Student: The target is an AAA family ATPase from Bifidobacterium breve.

Target sequence: MARIDLMNNERARSFFDGDLDVSRILRNISLETGVPITTDTLVLLDEIQECPRALTALKYFCEDAREYHVIATGSYMGIARHAGRTRSAKSVR

Starting minibinder: SKKAIIILFFQPSKASFLKKIKELIKELKKASEKFPPEFKNAINELQAAVESSDGEGPIEFEIEFDEDEEEAKELRKEFKKLIDKIFA

Co-folded model of the target and the binder:
């Protein structure tokens, strides 16, 4: 498991600056955590609200790196998110 | 008011990973007895999404509910403990 705390890791927040290149982001997470990222590795992004571009990046994981597994956790003031969905293709507009 | 959010994005065709997700759902349902009905409903929806999956694409799922700061902190702490246990 590769775990990133986006509240307490300013460097990790910067991984989501610029182009949202999924391969680069995964490499940076691997280097930061010391964990190889494979198709069996869970990537956990904690405090996701501290890095809104990381939420945008999930769309690119869905489109460009569908074999990887990501869980994000956090809290929001008054923001509603999607309820459960299966079979992706229906990404954020 | 504050909302807790959990977003899951995973590939249901990976049997070993799917098994771990099903284990997580089982443990979350046990924990839901301590939390608002909204959390219990969300876990039931996640279970249904996993059971209805045809294995072709990633499952994208969001859990949200209104909560006090204390409840949000406790729930997220419990969730992370379960993740650490199951995906060790």

All structures and binding effects discussed here are computed predictions, not experimental measurements.

The first round changes the binder with K3L. What happens?

Tutor: Predicted binding is about the same. K3, in the binder's first strand, makes a backbone hydrogen bond with target Y76. Leucine gives that up and rests against target M77. The binder also shifts, losing contacts from its K2, I7 and F9 to target M77, L58 and F61, respectively. The starting sequence remains the working design.

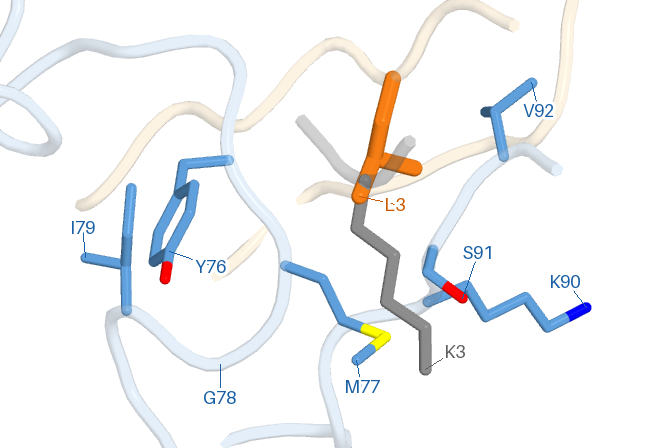
K3L near target Y76 and M77, with the old side chain in gray, the new one in orange and target residues in blue. Only one of the repeated predictions is pictured each time, with dashes for its possible hydrogen bonds; only those that persist from model to model count as bonds in the text.

Student: What about I6L, along the same strand?

Tutor: It makes no appreciable difference in silico, so I6 stays. Isoleucine lies against target T73, while leucine only grazes I71, A72 and T73. Elsewhere, binder K80 gains a salt bridge with target E47 and binder E60 loses touch with target C62, among other adjustments. Either hydrophobic shape seems acceptable here.

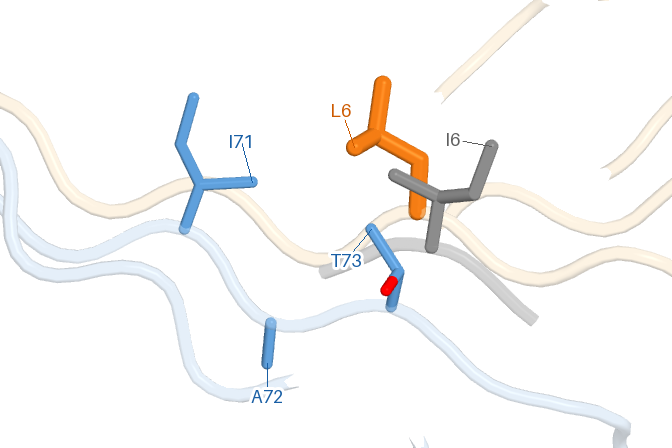
I6L beside target I71, A72 and T73.

Student: How does I5Y fare?

Tutor: It comes out level with the working design in the predictions. Both residues form a backbone hydrogen bond with target G74 and touch G74 and Y76. The larger tyrosine also reaches target I48 and S75, but the extra contact brings no evident benefit, and I5 is retained.

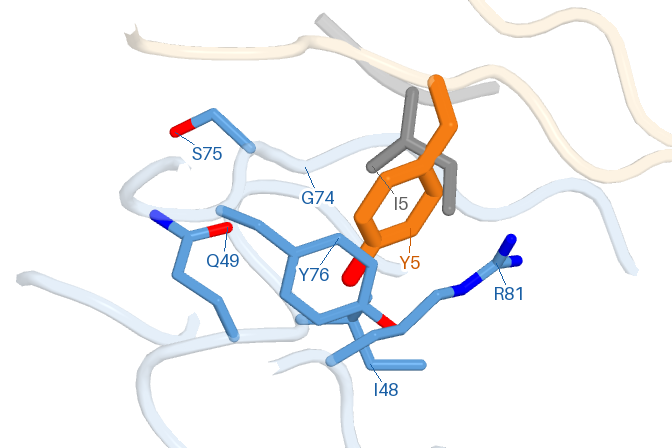
I5Y among target I48, G74, S75 and Y76.

Student: And E62S, in the binder's second strand?

Tutor: Predicted binding is essentially unchanged. Glutamate lies against target R81 and forms a salt bridge with it, whereas the short, neutral serine hardly reaches R81 or R87. That suggests the charge pair is dispensable. The working design keeps E62.

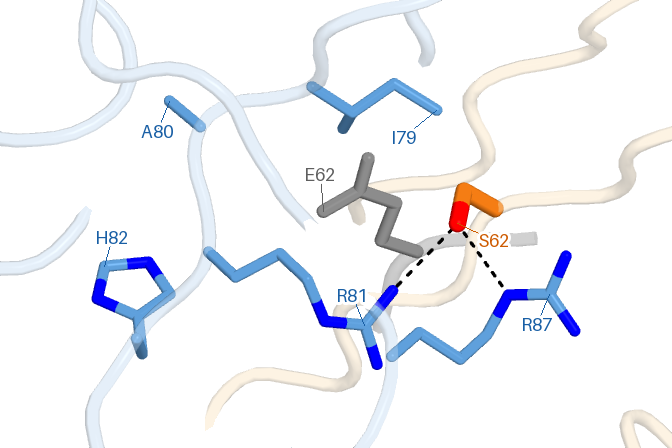
E62S near target R81 and R87.

Student: Back in the first strand, what does F9I do?

Tutor: It gives a large predicted gain and enters the working design. Phenylalanine contacts target F61, C62 and R66. Isoleucine instead settles against L58 and C62, both helical residues of the target, while keeping the backbone hydrogen bond with target V70. A plausible reading is that a compact, beta-branched side chain both favors a strand and fits this hydrophobic spot better than the ring.

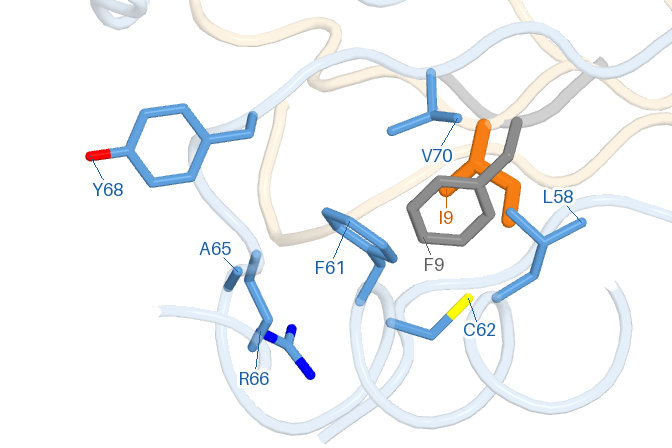
F9I with target L58, F61, C62, R66 and V70.

Student: With I9 in place, how does I6T compare?

Tutor: It underperforms in silico by a wide margin and is dropped. Isoleucine now only brushes target A72 and T73, and threonine just as lightly meets T73 and G74. But the binder moves: its K3 loses the backbone bond to target Y76, and its I5 and I7 lose their packing against target G74 and L58. Since leucine is tolerated in the earlier round, position 6 may need hydrophobic character to keep the strand seated.

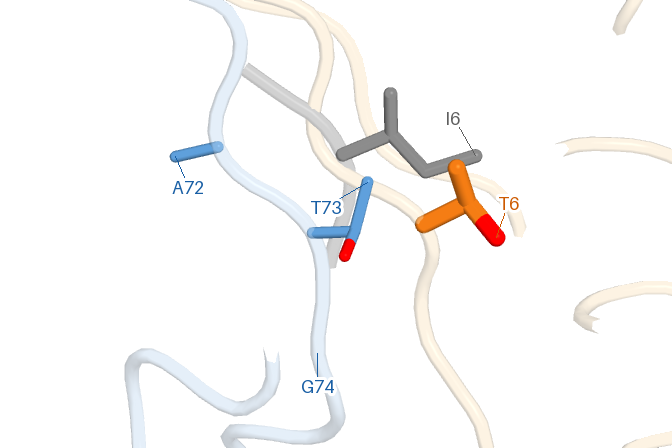
I6T alongside target A72, T73 and G74.

Student: What comes of L8Y?

Tutor: Predicted binding is weaker, so L8 stays. Leucine sits against target I71, while tyrosine makes only glancing contact with V70 and I71. The binder shifts, and its I9 parts from target C62, among other losses. The bulkier ring with its polar tip probably fits poorly where the aliphatic side chains meet.

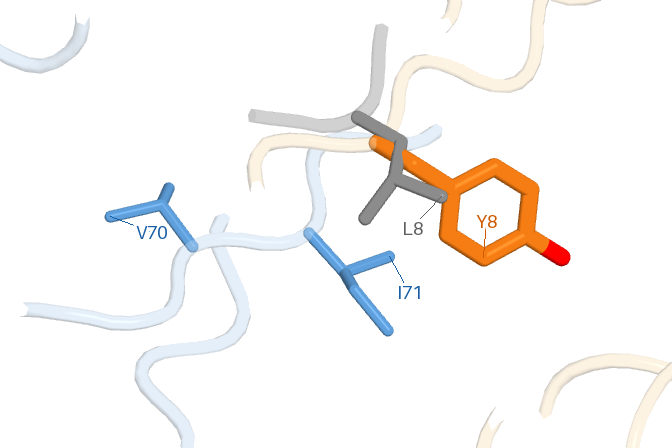
L8Y next to target V70 and I71.

Student: The next round makes F17M, in the binder's first helix. What is the result?

Tutor: This version outperforms the working design in silico and replaces it. Methionine touches the same target residues as phenylalanine, L42 and H69. Elsewhere, binder K14 gains contact with target H69, and binder F87 with target M1. The flexible side chain may let its surroundings settle more closely, though its own contacts do not explain the gain.

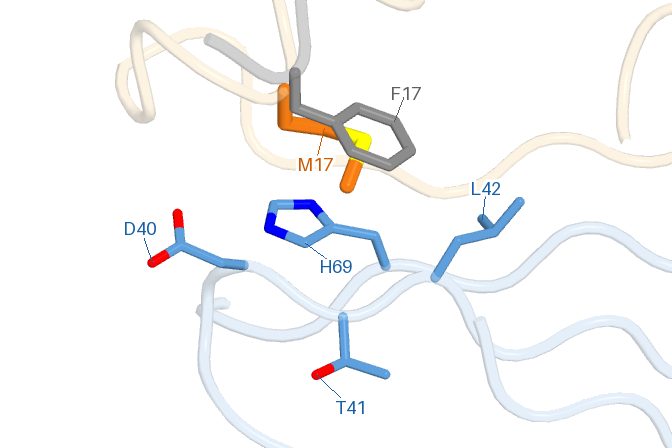
F17M near target D40, L42 and H69.

Student: The working design now carries I9 and M17. What about P12A, in the loop after the first strand?

Tutor: That brings a large predicted loss, and P12 is kept. Proline has no stable contact with the target, and alanine merely grazes target H69. Farther away, hydrogen bonds disappear between binder S1 and target G78, and between binder E56 and target R66. Proline restricts the backbone, so it may matter by holding the loop in shape.

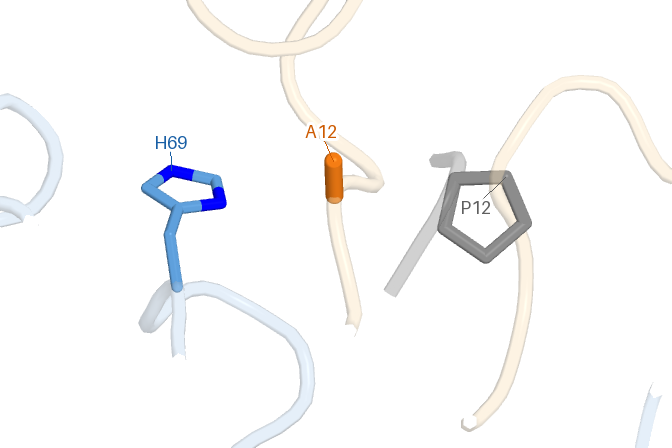
P12A near target H69, with the old binder laid onto the new pose.

Student: How does I83A, in the third helix, turn out?

Tutor: It underperforms in silico and is set aside. Isoleucine rests against target M1, which alanine scarcely reaches. Trimming the side chain to a methyl group likely removes useful hydrophobic packing.

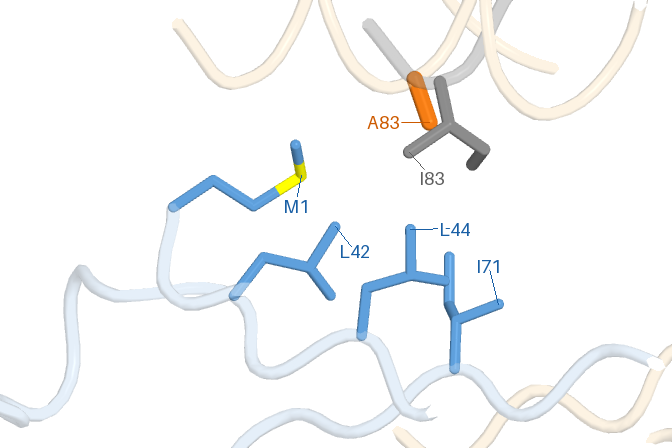
I83A with target M1, L42, L44 and I71.

Student: What happens with Q11F?

Tutor: Predicted binding is much weaker, so Q11 remains. This loop glutamine hydrogen bonds to the backbone of target R66, while its own backbone bonds to target H69. Phenylalanine leans against R66 but makes neither bond. Binder K14 and M17 also lose packing against target D40 and L42, respectively. Nonpolar contact appears to be a poor substitute for those polar links.

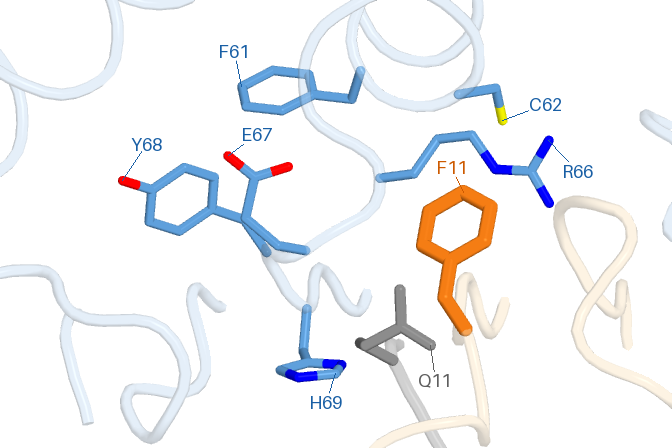
Q11F beside target R66 and H69.

Student: L8Y comes up again, now with M17 present. How does it do?

Tutor: The predicted loss is large this time, and leucine again stays. Tyrosine leaves target I71 for L58 and forms a backbone hydrogen bond with A72. Those are normally the partners of binder I7, which suggests the strand has slipped out of register. Consistent with that, binder S1 and K3 lose their backbone bonds to target G78 and Y76.

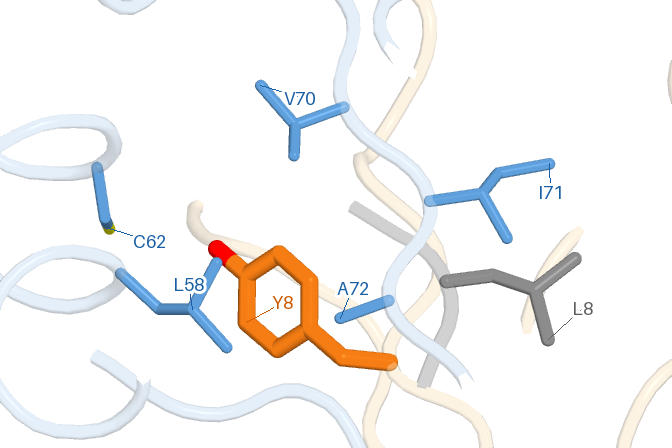
L8Y with target L58, V70, I71 and A72.

Student: And E62L?

Tutor: The result is neutral in silico, and the change is not adopted. In the current complex, binder E62 only skims target R87 and S88, and leucine does no more with S91 and V92. The position looks peripheral.

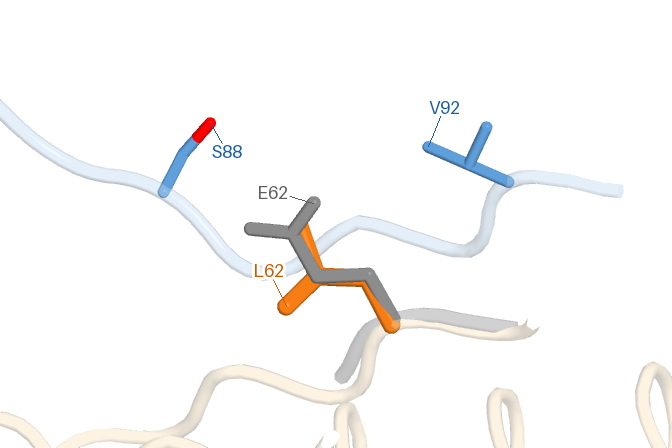
E62L near target S88 and V92.

Student: What does P58S do, in the loop before the second strand?

Tutor: It greatly weakens predicted binding, so proline stays. P58 nestles against target R66 and V92 and makes a backbone hydrogen bond with V92. Serine preserves the bond but loses the packing, and binder E56 loses its bond to target R66. The ring probably supplies both a contact surface and a restrained loop shape.

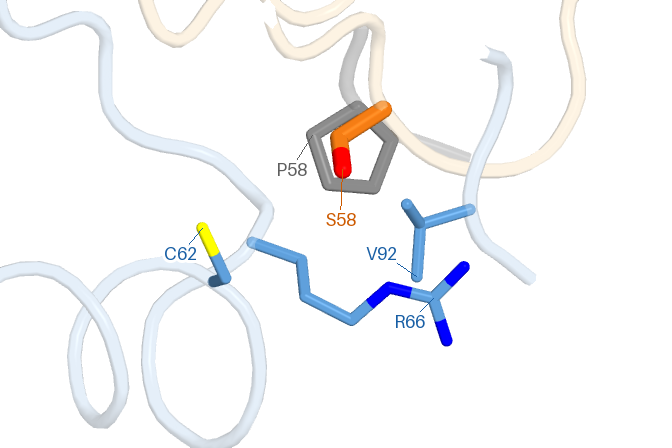
P58S among target C62, R66 and V92.

Student: How about Q11L?

Tutor: It heavily underperforms the working design in silico and is discarded. Leucine hardly touches target R66, and glutamine's hydrogen bonds to R66 and H69 are gone. Binder M17 again separates from target L42. An aromatic and an aliphatic replacement now give similar losses, supporting the inference that hydrogen bonding matters here.

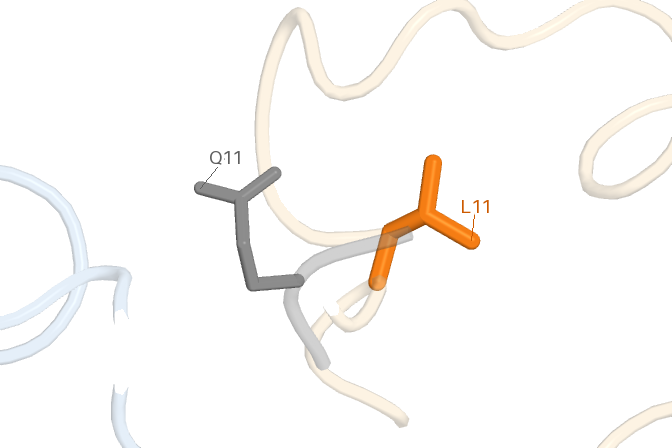
Q11L, with the old binder laid onto the new pose and no target residue close enough to be drawn.

Student: What is the effect of E62Y?

Tutor: Predicted binding holds about steady, and E62 stays. Glutamate's faint contacts with target R87 and S88 give way to no lasting contact at all. The bond from binder E56 to target R66 disappears too, so losing it is unlikely by itself to explain the large losses in other rounds.

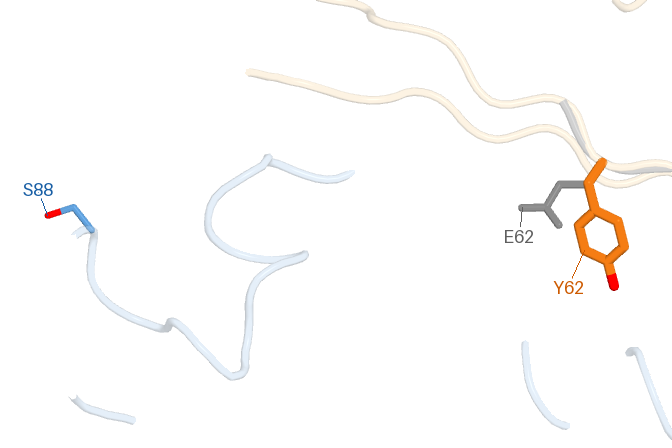
E62Y near target S88.

Student: And G57I, next to binder P58?

Tutor: A large predicted loss follows, so G57 is retained. Glycine lightly touches target R66 and V92, whereas isoleucine presses against S91. Some contacts appear elsewhere, but binder S1 loses its backbone bond to target G78, and binder K2 comes away from target S75 and M77. Glycine may permit a loop conformation that a bulky, branched residue cannot easily adopt.

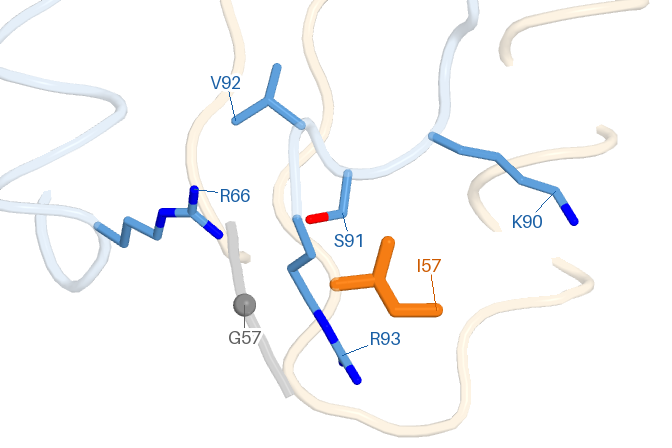
G57I with target R66, S91 and V92.

Student: Which design is best overall?

Tutor: The one carrying F9I and F17M. It far outperforms the starting design in silico, and its interface is predicted with confidence.

Final sequence: SKKAIIILIFQPSKASMLKKIKELIKELKKASEKFPPEFKNAINELQAAVESSDGEGPIEFEIEFDEDEEEAKELRKEFKKLIDKIFA

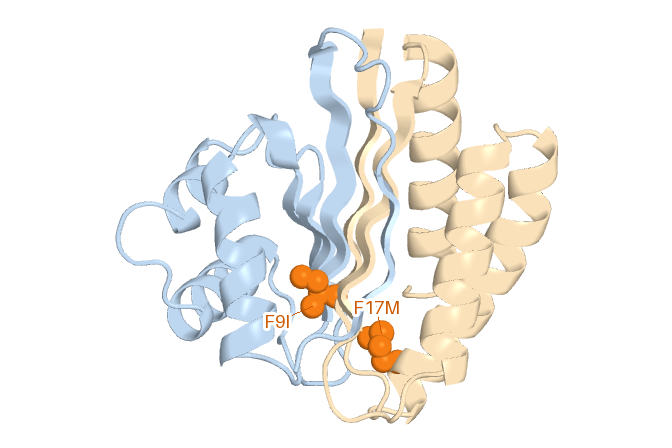
The final complex, with the target in pale blue, the binder in pale orange and the side chains changed by F9I and F17M as orange spheres.

Student: So what does this target want from a binder?

Tutor: The predictions favor a strand paired in register with the target's own, with binder S1, K3, I5, I7 and I9 making backbone bonds to target G78, Y76, G74, A72 and V70. Along it, they prefer isoleucine to phenylalanine at 9, facing target L58 and C62, leucine to tyrosine at 8, facing target I71, and a hydrophobic residue at 6.

Beyond the strand, they favor hydrogen-bonding glutamine at 11, methionine at 17 against target L42 and H69, and a sizable hydrophobic side chain at 83 against target M1. Binder K14, R76, K80 and D84 form modelled salt bridges with target D40, E47, D46 and R3, though no round tests them directly.

The binder's loops fare best with P12, G57 and P58 intact, even where they scarcely touch the target. Position 62 accepts varied chemistry without benefit, and K3L and I5Y are likewise neutral. The predictions argue against making position 6 polar, putting tyrosine at 8, making 11 nonpolar, shrinking 83, or replacing those loop prolines and that glycine.